# Nanobody variants against an archaeal SCP2 domain-containing protein

The target is an SCP2 domain-containing protein from Archaea.

Target sequence: MAKYFSEEYFKEVETRLNSDAKWVDSTKNLKTTLVLAATDQSASFSVAVENGKTTIQRVDPNFQAEFAFEGPYEVWTRVARGELDFQAAVLKGSLRFRGSITKILFYRDRFIRIAEVIREVPKEF

Starting nanobody, numbered sequentially along the chain: QLQLVESGGGLVQAGGSMRLSCAASRNIRDSLMGWHRQAPGKQRELVAKIFGDLISYADSVKGRFTISRDNTKNTVYLQMNSLKVEDTAVYYCAAVLLSNWEDYWGQGTQVTVSS

Predicted structure:
């Protein structure tokens, strides 16, 4: 069982997203990159998707992406445990976002699906 | 606080066309608008959605259905062409407000496609 927000953990997330029918179908005509960052742990990961294929890599905090969701590790752990809804965390500012708010809302099912996969992947905090 | 009323449904022969309308009780400029449908015995599925210049369609309706909106009339449309029996369903208008990300639904309008 991998440590949450580790390279090993996100390798499993990558594998699960690439085998997830909802995710693959919803991204099959898409090229985009988003960042997930645990800001107090200096742990940033890019989630790049192109035509249904997802690649997750550890990146520097300065990495430029179309979207980013950033916040403290503790907030991410509450989302992963289902104690805090991902959409609510973004709306209330517990997770900061960067990118077009119009696109974030329009594609919110994609971001919610990532959060769901995060909850499903076994992890240690 | 947001009311949505669908109209334009009814009976149509396969191969025909129909336009659904959804009137909103207030400004929809900052709303994600969509059409969903639910066939008998099936789960509700997204048909089309529009937010500003962003438009998306279900694969099953691409090339046959067109979503559009008129912000001056607070109305969203679904033009349905080349209708198939499989398109028979109750069609629901839906909205998500940018301000609170809450979902709002209309009561639905029946579309029946006869062979």
């Amino acid at each position: 069982m991998a440590k949450y927000f580790s390279e090993e953990y996100f390798k499993e997330v990558e594998t699960r997203l690439n085998s997830d029918a909802k995710w693959v179908d919803s991204t099959k005509n898409l090229k985009t990159t988003l960042v997930l960052a645990a800001t107090d742990q200096s742990a940033s990961f890019s989630v790049a998707v192109e035509n249904g294929k997802t690649t997750i890599q550890r990146v520097d905090p300065n990495f430029q992406a179309e979207f980013a969701f950033e916040g403290p590790y503790e907030v991410w752990t509450r989302v992963a445990r289902g104690e805090l809804d991902f959409q609510a965390a973004v709306l209330k500012g517990s997770l900061r976002f960067r990118g077009s708010i119009t696109k974030i809302l329009f594609y919110r099912d994609r971001f919610i699906r990532i959060a769901e996969v995060i909850r499903e992947v076994p992890k240690e905090f | 606080q947001l009311q949505l009323v669908e109209s334009g449904g009814g009976l149509v022969q396969a191969g025909g066309s129909m336009r659904l309308s959804c009137a909103a009780s207030r400004n929809i400029r900052d709303s994600l608008m969509g059409w969903h449908r639910q066939a008998p015995g099936k789960q509700r599925e997204l048909v089309a959605k529009i937010f500003g210049d962003l438009i998306s369609y279900a694969d099953s309706v691409k090339g046959r259905f067109t979503i559009s909106r008129d912000n001056t009339k607070n109305t969203v449309y679904l033009q349905m062409n080349s209708l198939k029996v499989e398109d028979t369903a109750v069609y629901y208008c839906a909205a998500v407000l940018l301000s609170n990300w809450e979902d709002y639904w209309g009561q639905g309008t029946q579309v029946t496609v006869s062979s």

All structures and effects described here come from computational prediction, not measurement, and real binding may differ.

1. What happens when the binder takes F to H at position 51, L to D at position 54 and L to N at position 98? The variant is expected to be a much weaker binder, so the starting sequence remains the working design. Originally, F51 and L54 in CDR2 share the target's T102 and F106, while L98 in CDR3 meets its I101. The variant cannot be placed reliably on the target. Making three hydrophobic side chains polar probably spoils their packing, though their separate effects are unknown.

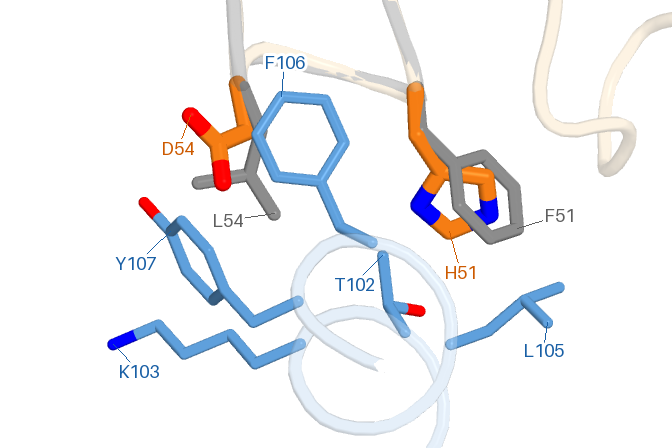
F to H at position 51 and L to D at position 54 are overlaid on the earlier pose, with old side chains gray, new ones orange, and target residues including T102 and F106 blue. Dashes in these pictures mark polar contacts in a single prediction; the text counts only contacts that most of the models share.

2. What does L to I at position 54 do alone? A much weaker binder is expected, and leucine stays. It lies against the target's T102, K103 and F106, whereas isoleucine yields no dependable model of the complex. Both side chains are hydrophobic and equal in size, but isoleucine branches nearer the backbone, which suggests that shape matters here.

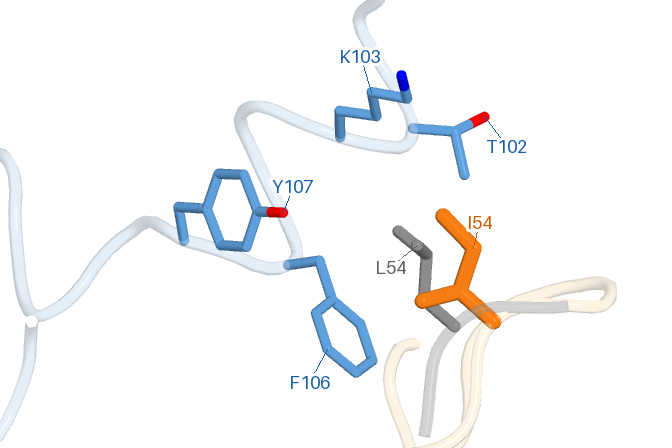
L to I at position 54 appears beside target T102, K103, F106 and Y107.

3. How do S to F at position 56 and N to R at position 100 fare together? This variant is expected to be a much weaker binder and is dropped. The binder's S56 in CDR2 rests against target F106, and its N100 in CDR3 only grazes target L91. Both replacements are bulkier and might crowd the interface, but their contacts cannot be predicted with confidence.

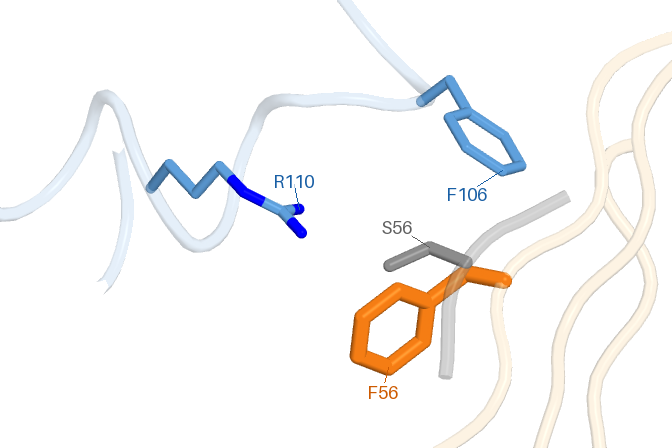
S to F at position 56 is shown with target F106 and R110.

4. What follows from D to P at position 103? The result is expected to be a weaker binder, so aspartate is retained. This CDR3 residue forms a salt bridge with the target's R108, which uncharged proline only brushes. The binder's W101 also loses contact with target V90 and I104, so proline may disturb the loop as well as remove a charge pair.

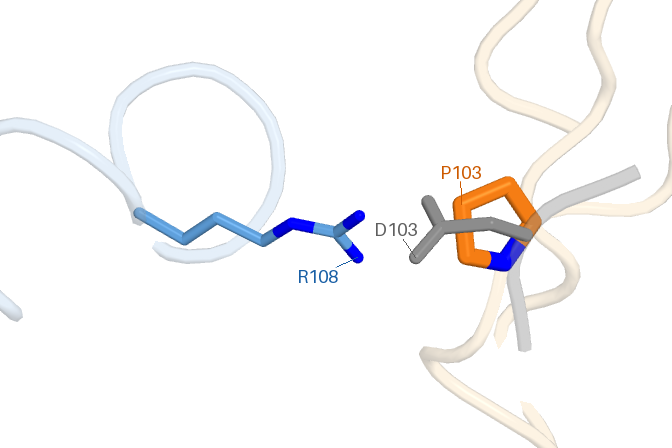
D to P at position 103 faces target R108.

5. What about F to L at position 51 with G to D at position 52? The pair is expected to make a stronger binder, which becomes the working design. In CDR2, L51 keeps the contacts with target T102, L105 and F106, and D52 lightly touches T102 where glycine had no steady partner. Elsewhere, binder L98 gains target L105, while binder L54 and W101 lose target T102 and V90, respectively. These mixed shifts do not clearly explain the gain or single out either substitution.

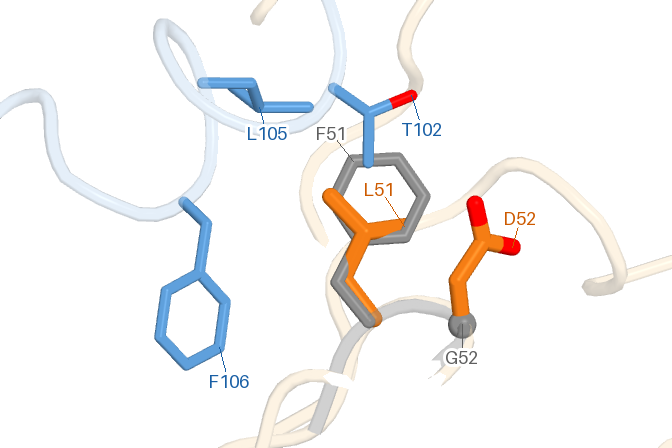
F to L at position 51 and G to D at position 52 appear with target T102, L105 and F106.

6. How does the working design respond to L to D at position 54 and W to F at position 101? It is expected to become a much weaker binder, and neither substitution is kept. Binder L54 contacts target K103 and F106. In CDR3, W101 lies against target Q87, L91, I104 and L105 and makes backbone hydrogen bonds to Q87 and R108. The variant's placement is uncertain, but a new charge and a smaller ring could undermine both patches.

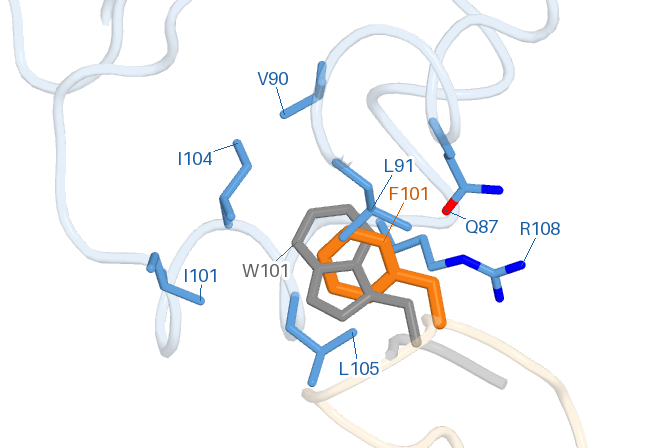
W to F at position 101 sits among target residues including Q87, L91, I104 and L105.

7. What comes of L to G at position 32 and D to S at position 103? The expectation is a much weaker binder, leaving the working design unchanged. L32 in CDR1 covers the target's L105 and F106, and binder D103 pairs with target R108. No trustworthy complex emerges for the variant. Glycine removes the packing side chain and serine removes the charge, so either could contribute.

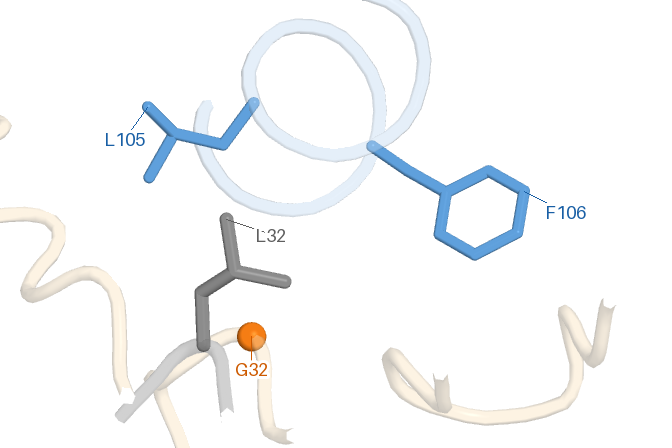
L to G at position 32 is drawn beside target L105 and F106.

8. What is the effect of S to G at position 99 with D to F at position 103? These CDR3 substitutions are expected to give a much weaker binder and are set aside. Binder S99 makes only glancing contact with target L91, while D103 supplies the salt bridge to target R108. Phenylalanine cannot form that bridge, and glycine may loosen the loop, although there is no reliable structure to check this against.

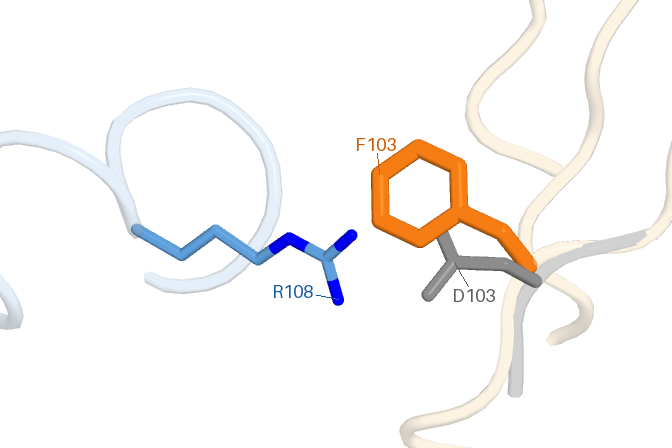
D to F at position 103 is overlaid on the earlier pose beside target R108.

9. How do S to T at position 56, W to F at position 101 and D to Y at position 103 combine? Together they are expected to produce a much weaker binder, and none carries forward. Binder T56 still meets target F106. Binder F101 retains target Q87, L91 and L105 but loses I104 and the backbone hydrogen bonds, while Y103 scarcely reaches target R108. The CDR3 losses offer the likeliest explanation, though no substitution is isolated.

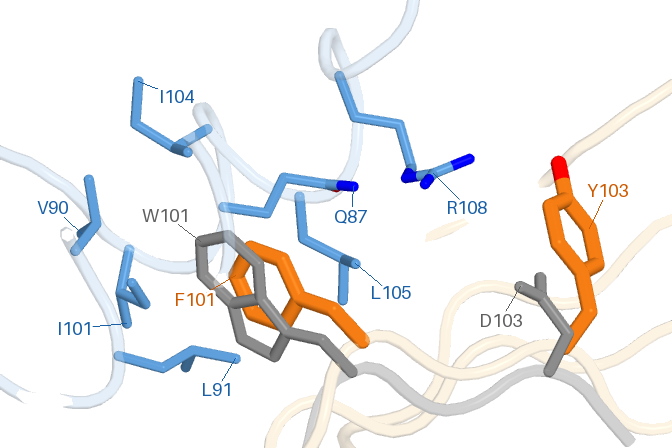
W to F at position 101 and D to Y at position 103 appear with target residues including Q87, I104 and R108.

10. What if CDR2 takes K to W at position 49, L to V at position 51 and D to L at position 52? The variant is expected to be a much weaker binder and is discarded. Binder K49 rests on target F106 and hydrogen-bonds to its backbone, L51 meets target T102, L105 and F106, and D52 skims T102. The new arrangement is unresolved. Losing lysine's amino group or shortening the side chain at position 51 could plausibly hurt.

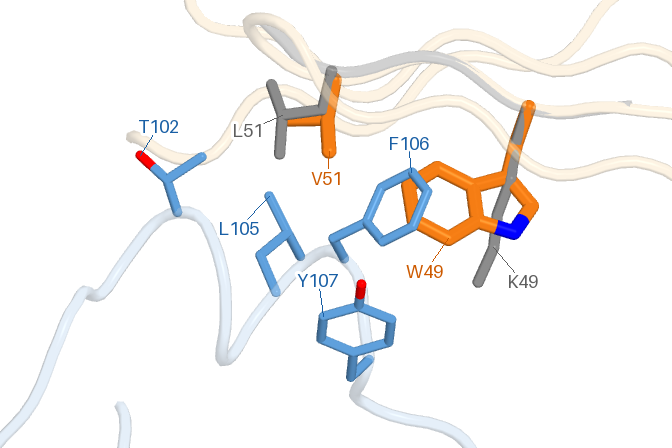
K to W at position 49 and L to V at position 51 are overlaid on the earlier pose near target T102, L105 and F106.

11. What does L to D at position 54 do by itself? It is expected to make a much weaker binder, so L54 remains. Leucine sits against the target's K103 and F106, and with aspartate the prediction settles on no convincing complex. An acid might seem a natural partner for lysine, but this site appears to favor leucine's nonpolar surface and shape.

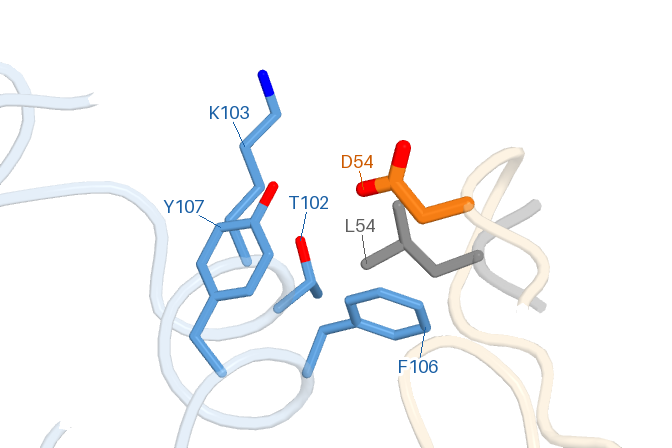
L to D at position 54 is shown with target T102, K103, F106 and Y107.

12. How does N to L at position 100 turn out? Here too a much weaker binder is expected, and asparagine stays. Binder N100 hardly contacts target L91, and the leucine variant cannot be positioned with confidence, so contacts do not explain the loss. Asparagine may help CDR3 hold its shape, since it tolerates backbone turns that leucine disfavors.

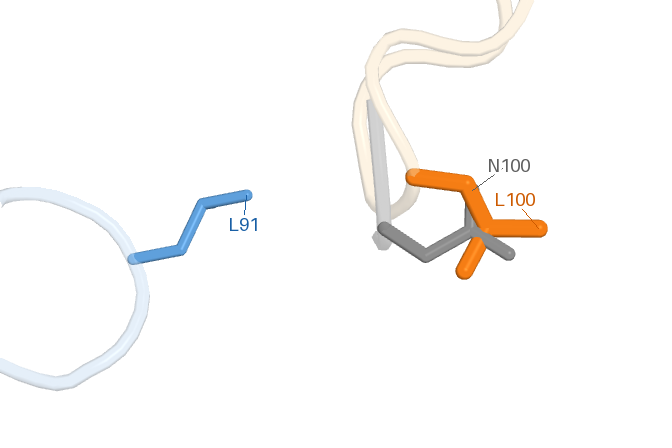
N to L at position 100 appears beside target L91.

13. What happens with S to E at position 56? This variant is expected to be a stronger binder and becomes the working design. Glutamate preserves serine's contact with target F106 and adds a salt bridge to target R110. The binder's K49 now also lies near R110, a potentially repulsive pairing that the new negative charge may offset.

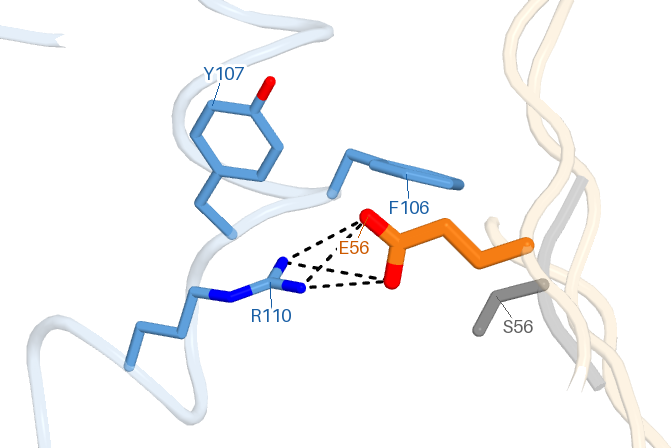
S to E at position 56 is drawn with target F106, Y107 and R110.

14. What about E to D at position 56 with L to K at position 98? A weaker binder is expected, so E56 and L98 stay. Binder D56 keeps both the F106 contact and the R110 salt bridge on the target. Binder K98 retains target I101 but trades L105 for packing and a hydrogen bond with T102, while binder K49 gains a salt bridge to target D109. The shorter acid or the lost hydrophobic contact may outweigh these added polar interactions.

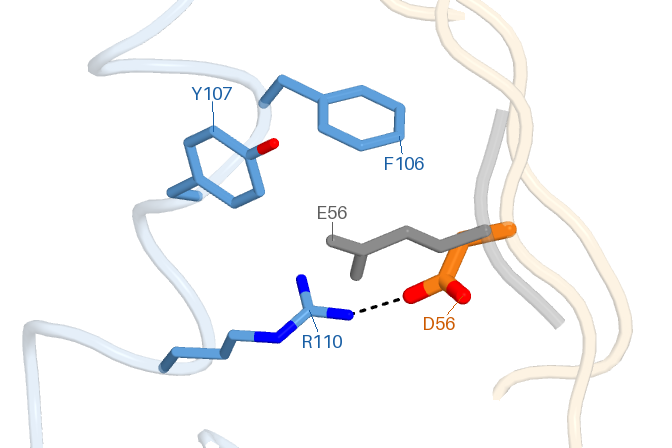
E to D at position 56 appears with target F106, Y107 and R110.

15. How does E to V at position 56 compare? Valine is expected to give a much weaker binder, and glutamate is retained. The contact with target F106 survives, but the salt bridge to R110 disappears. That loss probably matters, and valine's branched shape may add to it. Binder K49 and D59 no longer sit near the like charges of target R110 and D25, but this does not compensate.

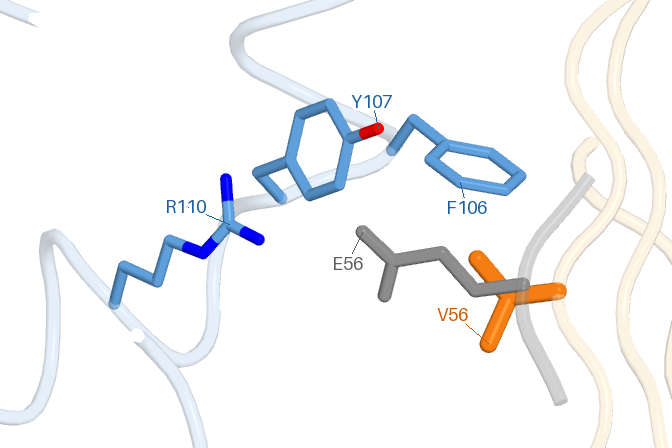
E to V at position 56 is shown beside target F106, Y107 and R110.

16. What results from L to D at position 54 with E to T at position 56? The combination is expected to be a much weaker binder and is not adopted. It replaces the leucine lying against target K103 and F106 and the acid paired with target R110, leaving no credible binding geometry. Aspartate at position 54 is already very costly alone in variant 11, so threonine's share is unclear.

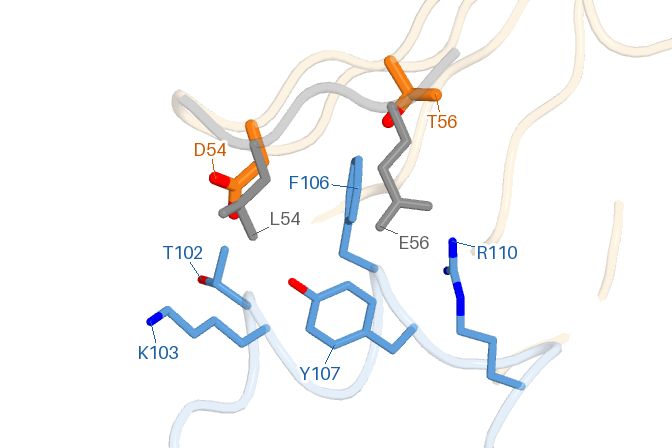
L to D at position 54 and E to T at position 56 appear with target residues including K103, F106 and R110.

17. What comes of L to F at position 51, L to P at position 97 and E to K at position 102? A stronger binder is expected, and all three enter the working design. The restored F51 meets target T102 and F106 but lacks leucine's contact with L105. In CDR3, position 97 only brushes target L105 before and after, and position 102 has no steady partner either way. The contacts do not explain the gain, although proline might stiffen the loop helpfully.

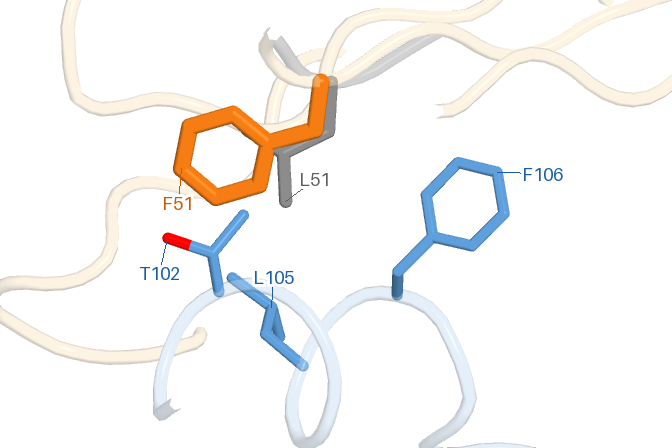
L to F at position 51 is drawn with target T102, L105 and F106.

18. How do K to V at position 49 and D to Y at position 52 fare? The variant is expected to be a much weaker binder, so the working design stands. Binder K49 packs against target F106 and hydrogen-bonds to its backbone, while D52 just reaches target T102. The new contacts are too uncertain to describe. Valine's short, nonpolar side chain cannot donate that bond, and tyrosine may add awkward bulk.

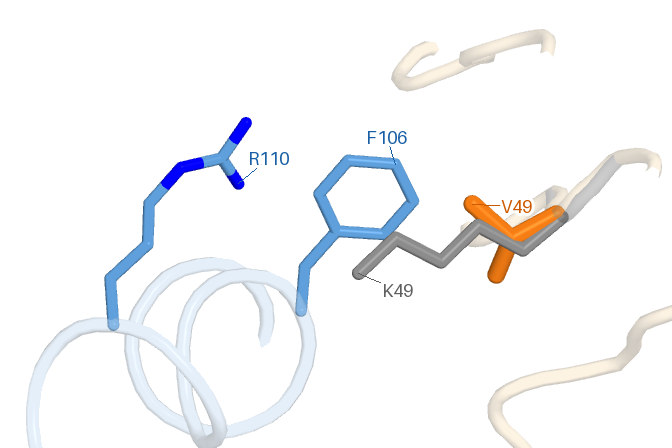
K to V at position 49 is overlaid on the earlier pose near target F106 and R110.

The best design overall is variant 17, which has a confidently modelled interface and is expected to be a much stronger binder than the start. It carries G to D at position 52, S to E at position 56, L to P at position 97 and E to K at position 102.

Final sequence: QLQLVESGGGLVQAGGSMRLSCAASRNIRDSLMGWHRQAPGKQRELVAKIFDDLIEYADSVKGRFTISRDNTKNTVYLQMNSLKVEDTAVYYCAAVPLSNWKDYWGQGTQVTVSS

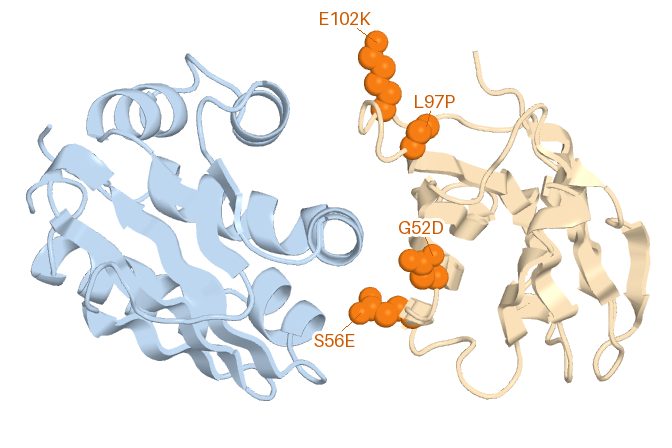
The final complex shows the target in pale blue and the binder in pale orange, with side chains that differ from the start as orange spheres.

For this target, the predictions favor hydrophobic cover over the helical surface around its L105 and F106. On the binder, that means leucine at positions 32, 54 and 98, valine at 96, and phenylalanine or leucine at 51. They also favor keeping binder K49, which hydrogen-bonds to the backbone of target F106, and binder W101, which spans target Q87, L91, I104, L105 and R108. Of these positions, only 54 is tested alone, so the others rest on modelled contacts or combined substitutions.

Around that core, the predictions favor acids facing the target's arginines: glutamate at binder position 56 for R110 and aspartate at 103 for R108. The binder's framework residue D59 adds a modelled salt bridge to target K28, though it is never varied.

The predictions argue against removing the acids at 56 and 103, putting aspartate or even isoleucine at 54, and replacing the binder's N100 with leucine. Neither chemical similarity nor sparse contact with the target is enough to make a substitution harmless.